# A nanobody against a 4-vinyl reductase domain protein

The starting design is a 121-residue nanobody (VHH) that sets its framework face and its CDR2 and CDR3 loops against a 4-vinyl reductase (4VR) domain-containing protein from Thermococci.

Target sequence: MLKYSPSLRTLILRGAGYNLARKLVETSEIRSIDDLPRVFLKQKLGIVDIIEESFNRMKVNLYECISCYNIKPVGRTLCDFEAGFIQGVMEALIGKNITREVYCWGLGNHFCGFEVVFE

Starting design: EVQLLESGGGEVQPGGSLRLSCAASGFTVSDAALSWYRQAPGKQREWVSTIRRGGSTSYAESVKGRFTISRDNAKNTLYLQMSSLRAEDTAVYYCAAYVREDGTTLRELYWGQGTLVTVKP

In silico complex, binder last:
């Protein structure tokens, strides 16, 4: 087995999150970054904090996320749907990017953190 | 120890104004993003407004033009100026802080205890 091949579950969840994000942008439910605190709460994705780090990088932190909140550490990240959602939103609002979960309750953190790197 | 203490809630007539305060200790408000949330009896928590670390602000559509979020770095305090209050603004208002801890990858969300705003019919 290739170590770096994504699992089918990961691909399905990221795809589902991405598709929901694109739908919400297409229907004008999400028009800008300023809509995200409302939308994340409405979609039960959590309490969001967005941090610009550099010219092509930002972080998105989710607190109280339903997918992984208060889960015991299992040595991996768990928020594939949310990663896909964030990637889809940022692609539609800003540009092509790679979004990766880098902090998670599954890794022992007390939030879910995502790194967004734009091309 | 991070603490957030809301004050300034009370009863007000429709069309009235209130200013909520959230006194912060254990961190510097200029180093954090800060938000107001509210929860009406029997309803889900609702986002109201955010002021980001760089000072930019955003508002829920239901409060745009009526509410103003601000902070006073010298007093280490977050404010919510509310005007043109309506019955649907009745809720417990909470402040929240997203504080970055130096030297750690962990970030935590902190909540205040809340302050009640009642807009009388």
């Amino acid at each position: 087995m290739l170590k770096y091949s994504p699992s089918l579950r990961t691909l399905i969840l990221r795809g589902a999150g991405y598709n929901l994000a694109r739908k919400l942008v297409e229907t004008s439910e999400i028009r800008s970054i300023d809509d995200l605190p409302r939308v994340f709460l409405k979609q039960k994705l959590g309490i969001v904090d967005i941090i610009e780090e550099s010219f092509n990088r930002m972080k998105v932190n989710l607190y109280e996320c339903i997918s992984c909140y208060n889960i015991k550490p299992v040595g991996r990240t768990l928020c594939d749907f949310e990663a896909g959602f964030i990637q889809g939103v940022m692609e539609a609002l800003i540009g092509k990017n790679i979004t990766r979960e880098v902090y998670c309750w599954g890794l022992g953190n007390h939030f879910c953190g995502f790194e967004v790197v734009f091309e | 120890e991070v603490q957030l203490l809301e004050s300034g809630g009370g009863e007000v007539q429709p069309g009235g104004s209130l200013r909520l305060s959230c006194a912060a200790s254990g961190f510097t408000v200029s180093d954090a993003a800060l938000s107001w949330y509210r929860q009406a009896p029997g309803k889900q928590r609702e986002w109201v407004s955010t002021i980001r670390r760089g000072g930019s602000t955003s508002y829920a559509e239901s409060v745009k033009g009526r509410f103003t979020i601000s902070r006073d770095n010298a007093k280490n305090t977050l404010y919510l100026q509310m005007s043109s209050l309506r019955a649907e603004d009745t809720a417990v208002y909470y402040c929240a802080a997203y504080v970055r801890e130096d030297g750690t990858t962990l970030r935590e969300l902190y909540w205040g205890q809340g302050t009640l705003v009642t807009v009388k019919p």

Every interface here is a computer model, and every effect on binding is predicted from such models, not measured. Numbering is sequential along each chain and follows no antibody scheme.

In the binder's framework, Tyr37 rests on target Leu41 and Ile47, and Trp47 on target Pro37 and Arg38. Binder Trp111 also covers Ile47 and hydrogen-bonds to target Glu64, which forms a salt bridge with binder Arg45. CDR2 meets the target at the helical residue Asp34, while CDR3 lies across the strand residues Ile47, Asp49, Ile51 and Tyr63.

Each step is made from, and compared with, the best design so far, called the baseline. Changes carry forward only when they improve on it.

## CDR3 on the target's strands

Step 1 is Arg107Tyr + Leu109Tyr, both in CDR3. Arg107 forms a salt bridge with target Asp49 and leans on Ile51, while Leu109 sits against target Ile47 and Tyr63. The pair is expected to hurt greatly, and the variant has no reliable modelled placement. Lost charge and added bulk are both plausible causes.

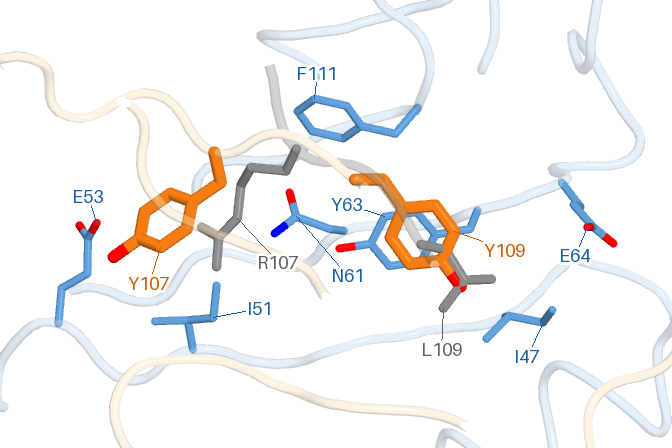
Arg107Tyr + Leu109Tyr, with old side chains in gray, new ones in orange, and target residues including Ile47, Ile51 and Tyr63 in blue. Only one of the repeated predictions is pictured each time, with dashes for its possible hydrogen bonds; the text goes by what most predictions agree on, which may be fewer bonds.

Step 2 makes Arg107Tyr alone, replacing the same partner of target Asp49 and Ile51. Even by itself, this is expected to hurt badly. The pose is uncertain, but a rigid, neutral ring probably cannot stand in for a flexible cation near an aspartate. The separate effect of Leu109Tyr remains unknown.

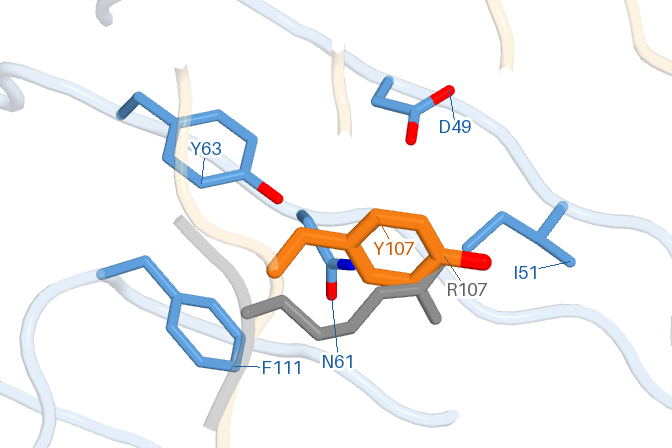
Arg107Tyr beside target Asp49, Ile51, Asn61 and Tyr63.

Step 3, Tyr98His, alters a CDR3 residue lying over target Ile47, Asp49 and Tyr63. Histidine is expected to hurt severely, and its contacts cannot be assigned. Its smaller, more polar ring may cover this largely nonpolar patch poorly.

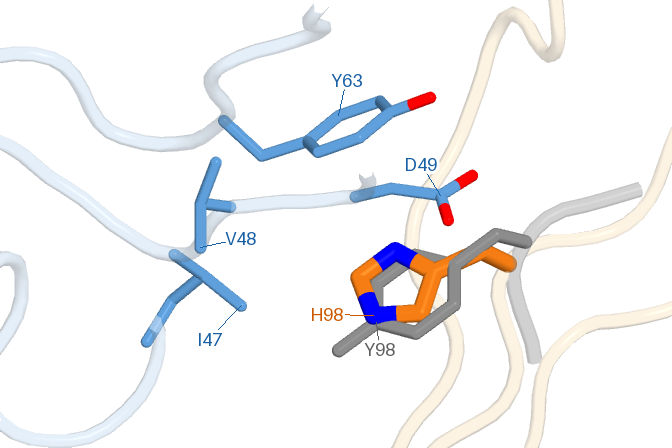
Tyr98His with target Ile47, Val48, Asp49 and Tyr63.

## CDR2 at the helix, CDR3 across the sheet

Step 4 is Arg52Tyr, at the CDR2 residue that forms a salt bridge with target Asp34. The change is expected to hurt a great deal, leaving no dependable pose. Tyrosine can donate a hydrogen bond but carries no positive charge, so loss of the ion pair is the likely cost.

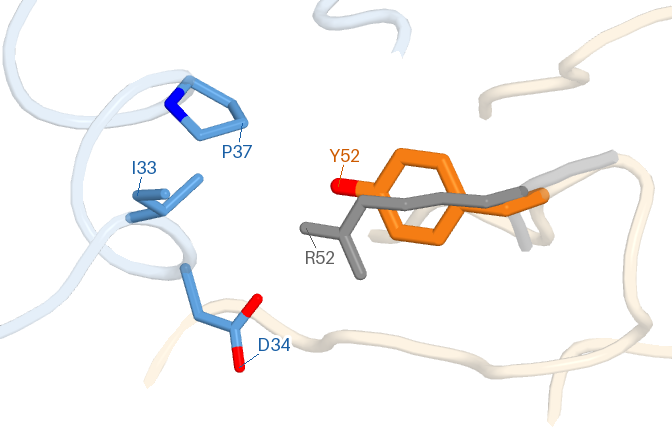
Arg52Tyr near target Ile33, Asp34 and Pro37.

Step 5 combines Thr105Val + Leu109Ile in CDR3. Thr105 only grazes target Tyr103, whereas Leu109 rests on target Ile47 and Tyr63. Together the changes are expected to hurt sharply, and the binding geometry is unresolved. Both roughly preserve size, so the missing hydroxyl at 105 or the shifted branch at 109 may matter.

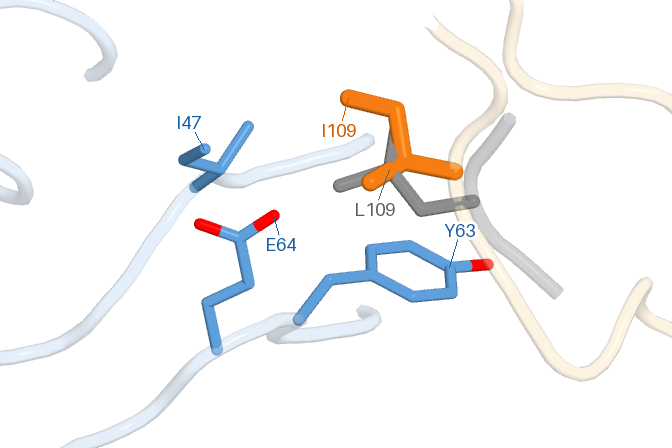
Leu109Ile among target Ile47, Tyr63 and Glu64.

Step 6 is Ser58Asp + Tyr98Lys. Ser58 in CDR2 lies against target Asp34, and Tyr98 covers target Ile47, Asp49 and Tyr63. This combination is expected to hurt heavily, with no trustworthy pose to inspect. The new aspartate may repel Asp34, and lysine may bring a charge onto nonpolar surface, but the two effects are not separated.

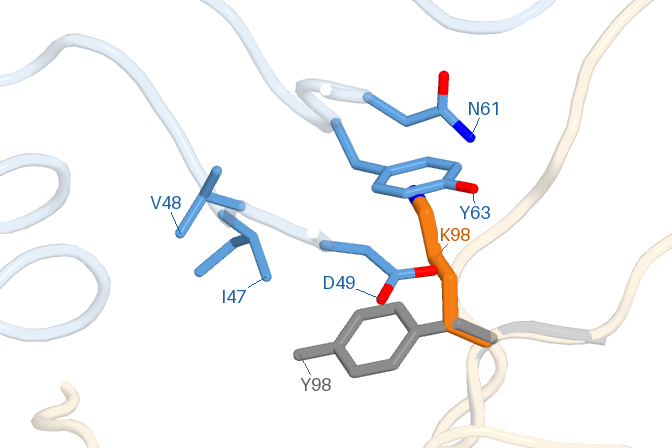
Tyr98Lys with target Ile47, Asp49, Asn61 and Tyr63.

## CDR3 and the target's aromatic residues

Step 7, Thr105Trp, changes only the CDR3 residue that brushes target Tyr103. Tryptophan here is expected to hurt greatly, and the model cannot place the binder with confidence. A light contact need not mean spare room: the large ring may crowd the target or distort the loop.

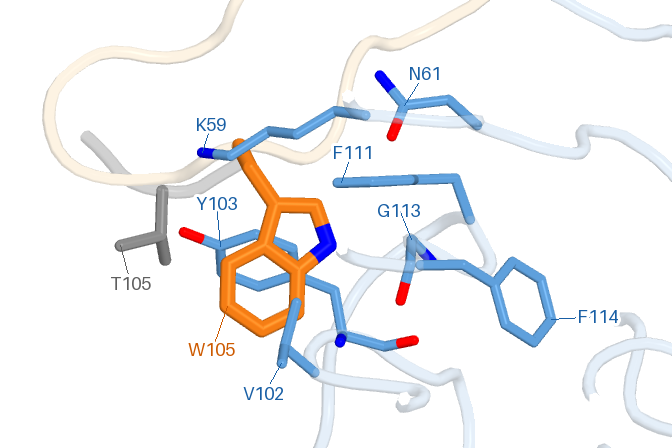
Thr105Trp near target Lys59, Asn61, Tyr103 and Phe111.

Step 8 is Val99Ala, at a CDR3 position with no consistent target contact. It is expected to help greatly, and the variant becomes the baseline.

Ala99 settles against target Tyr63 and Phe111, and its backbone hydrogen-bonds to Tyr63. Binder Glu101 gains a salt bridge with target Lys59. Meanwhile, binder Arg107 loses its contacts with Asp49 and Ile51, and binder Trp47 loses its contact with Arg38. The smaller side chain probably lets the loop approach the aromatic residues more closely, shifting contacts well beyond the changed position.

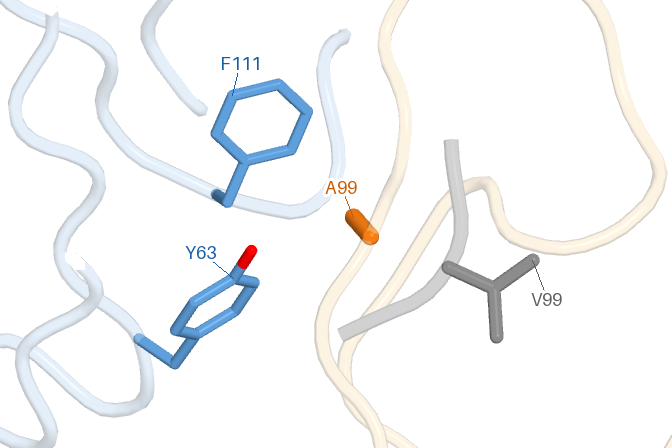
Val99Ala beside target Tyr63 and Phe111.

Step 9 adds Leu109Val to this baseline, shortening the residue that meets target Ile47 and Tyr63. The shortening is expected to hurt badly, and no clear pose emerges. Valine branches next to the backbone, like the isoleucine in step 5, so leucine's reach and shape may matter beyond hydrophobicity alone.

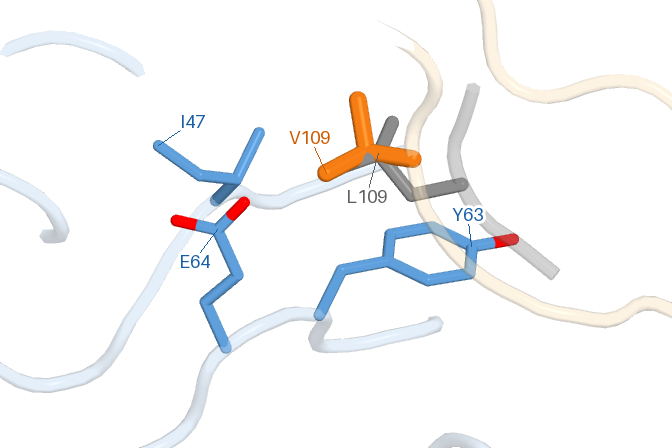
Leu109Val with target Ile47, Tyr63 and Glu64.

Step 10 is Glu108Ser. In the baseline, this CDR3 glutamate lies against His110 in a target loop and hydrogen-bonds to it. Serine is expected to hurt severely. Its contacts are uncertain, but it lacks the charge and is probably too short to keep that interaction.

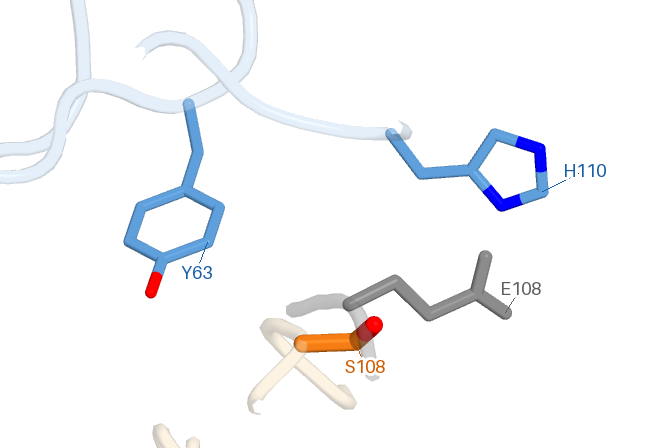
Glu108Ser near target Tyr63 and His110.

Step 11 makes Tyr98Met + Glu101Ser in CDR3. Tyr98 now rests on target Asp49 and Tyr63, while Glu101 has its salt bridge with target Lys59 and a hydrogen bond to Asn61. The pair is expected to help, and both changes join Val99Ala in the baseline.

Met98 keeps the contacts with Asp49 and Tyr63, whereas Ser101 has no lasting partner. Binder Leu106 comes to rest on target Tyr103 and Phe111, and binder Arg107 gains a backbone hydrogen bond to Tyr63. In exchange, Ala99 loses its hydrogen bond and packing with Tyr63, and binder Arg53 leaves target Ile51. Flexible, nonpolar methionine may let the loop reseat, as may releasing the polar contacts at 101. Neither change can take the credit alone.

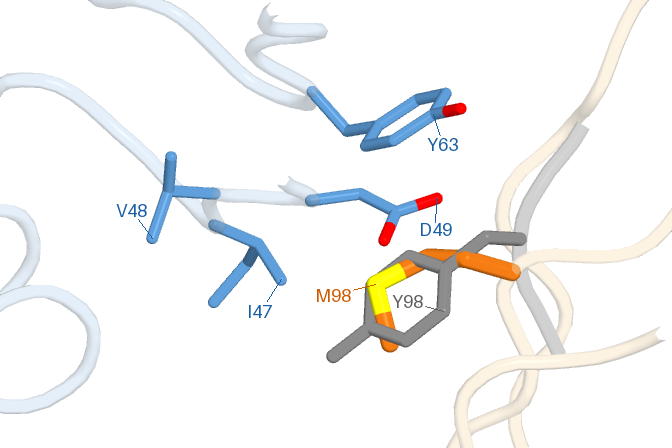
Tyr98Met with target Ile47, Val48, Asp49 and Tyr63.

Step 12, Glu108Arg, reverses the charge of a residue that now only skims target Tyr63, His110 and Phe111. The reversal is expected to hurt a great deal, and the binder's position becomes uncertain. Such faint contacts do not explain so large an effect.

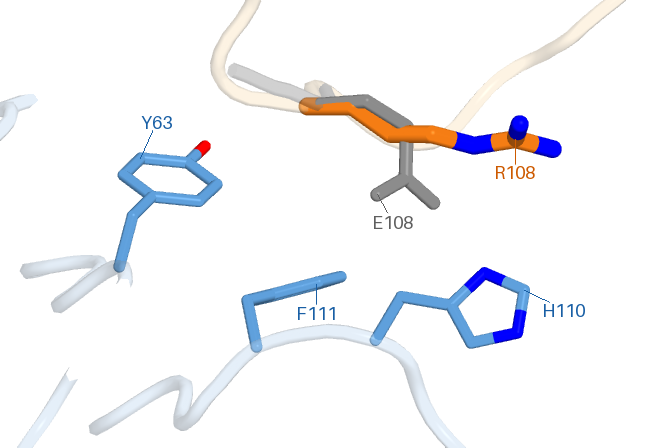
Glu108Arg beside target Tyr63, His110 and Phe111.

## CDR2 and the 106–108 stretch of CDR3

Step 13 is Arg52Met + Arg107Val. Arg52 pairs with target Asp34, and Arg107, in this baseline, touches target Ile51 alongside its backbone hydrogen bond to Tyr63. Replacing both is expected to hurt heavily and yields no reliable complex. Removing positive charges from a face that meets acidic residues is a plausible cause, though valine could also disturb the loop.

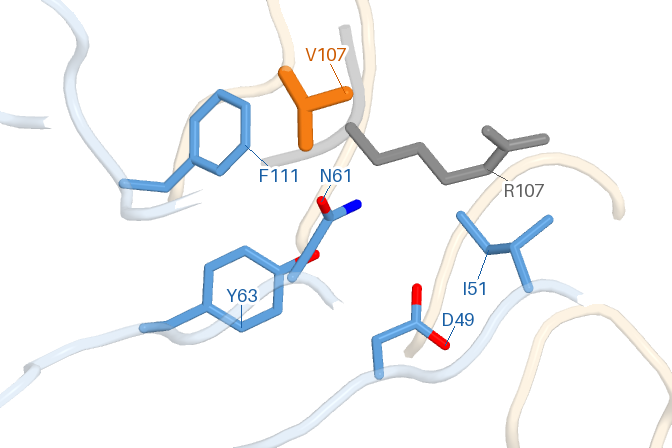
Arg107Val near target Asp49, Ile51 and Tyr63.

Step 14 brings Leu106Arg + Glu108Asp. Leu106 lies on target Tyr103 and Phe111, and Glu108 lightly meets target Tyr63, His110 and Phe111. These changes are expected to hurt greatly. Arg106 keeps Phe111 but loses Tyr103, and Asp108 retains only a glancing contact with Tyr63. Thinner coverage of the aromatic patch may be responsible, with each change's share unknown.

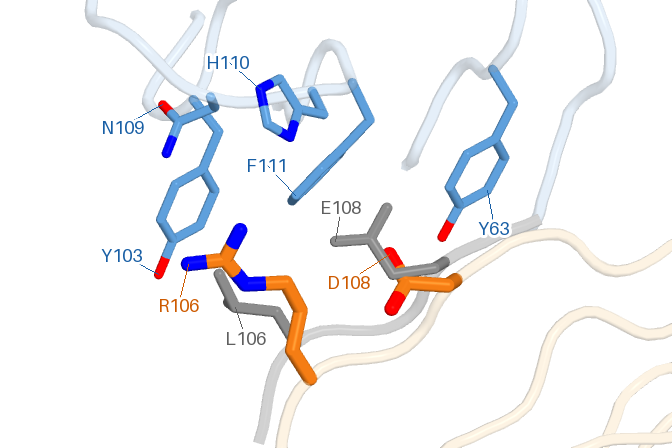
Leu106Arg + Glu108Asp with target Tyr63, Tyr103, His110 and Phe111.

Step 15, Leu106Phe + Glu108Arg, replaces the same two residues on that aromatic patch. The combination is expected to hurt sharply, and its pose is unresolved. Because Glu108Arg has a large predicted cost by itself, this says little about phenylalanine at 106.

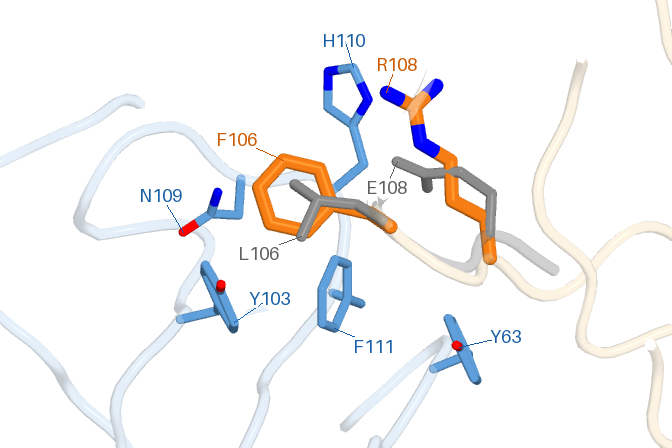
Leu106Phe + Glu108Arg with target Tyr63, Tyr103, His110 and Phe111.

Step 16 is Ser58Tyr + Arg107Tyr. Ser58 adjoins target Asp34, and Arg107 engages target Ile51 and Tyr63. The two tyrosines are expected to hurt badly, leaving no contacts that can be trusted. This agrees with step 2, where Arg107Tyr suffices on an earlier baseline, although a ring at 58 might also crowd the helix.

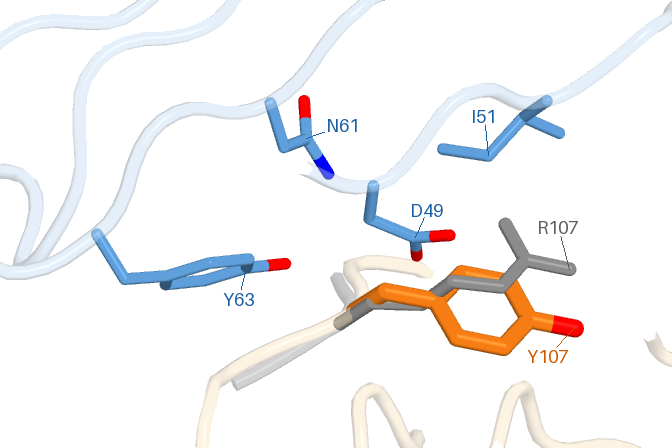
Arg107Tyr among target Asp49, Ile51, Asn61 and Tyr63.

Step 17 makes Leu106Arg + Arg107Ile, where the leucine covers target Tyr103 and Phe111 and the arginine meets target Ile51 and Tyr63. Although net charge is unchanged, the pair is expected to hurt severely. No convincing pose is found, but the result suggests that where the charged and nonpolar side chains sit is important.

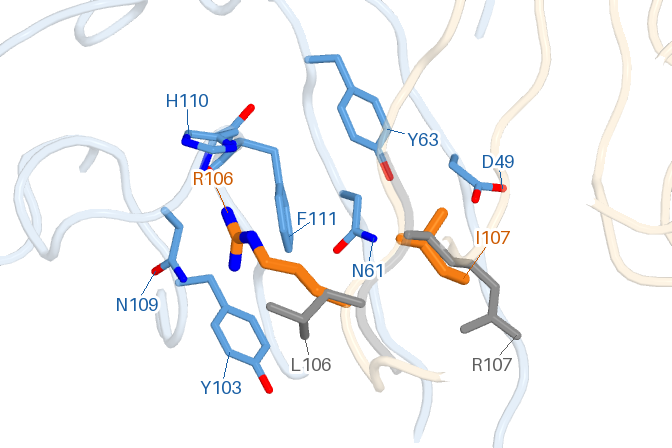
Leu106Arg + Arg107Ile near target Asp49, Tyr63, Tyr103 and Phe111.

## CDR1 beside the strands

Step 18 is Ala33Tyr, at a CDR1 residue that just reaches target Asp49. The larger side chain is expected to hurt greatly, and the binder cannot be placed reliably. As at position 105, there may be too little space for an aromatic ring.

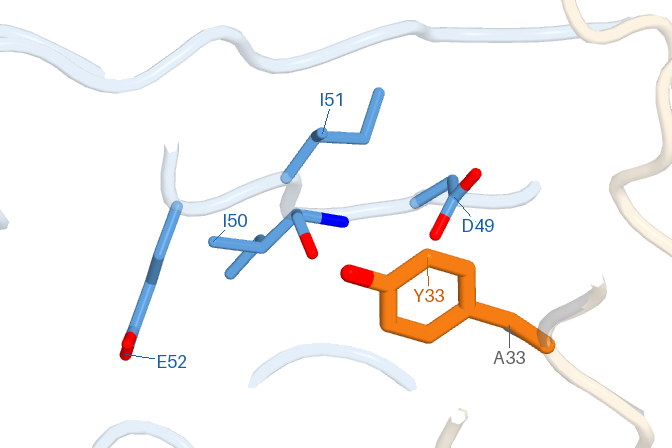
Ala33Tyr beside target Asp49, Ile50, Ile51 and Glu52.

## The whole interface

The best design overall is the step 11 baseline, carrying Tyr98Met + Val99Ala + Glu101Ser. Relative to the start, these changes together are expected to help greatly, and the interface is modelled with confidence.

Final design: EVQLLESGGGEVQPGGSLRLSCAASGFTVSDAALSWYRQAPGKQREWVSTIRRGGSTSYAESVKGRFTISRDNAKNTLYLQMSSLRAEDTAVYYCAAMARSDGTTLRELYWGQGTLVTVKP

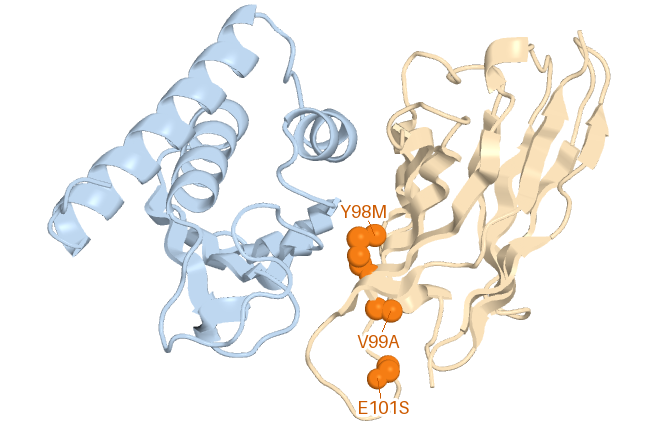
The final complex, with the target in pale blue, the binder in pale orange and the side chains that differ from the start as orange spheres.

For this target, the predictions favor a nonpolar centre bordered by positive charges. Binder Tyr37, Leu109 and Trp111 gather around target Ile47, while binder Trp47 covers target Pro37 and Arg38. Binder Arg45, Arg52 and Arg53 pair with target Glu64, Asp34 and Asp49, respectively. Of these binder positions, only 52 and 109 are varied, so the case for the others rests on modelled contacts.

In CDR3, the favored arrangement has a small alanine at 99, an uncharged, largely nonpolar side chain at 98 (methionine, tested together with serine at 101), and leucine at 106 over target Tyr103 and Phe111. It keeps arginine at 107 against target Ile51 and Tyr63, glutamate at 108, and leucine at 109.

The predictions disfavor bulky rings at binder positions 33 and 105, tyrosine in place of Arg52 or Arg107, histidine at 98, serine or arginine at 108, and valine at 109. Overall, they favor a CDR3 that fits closely around target Tyr63 and Phe111 over one that carries larger side chains.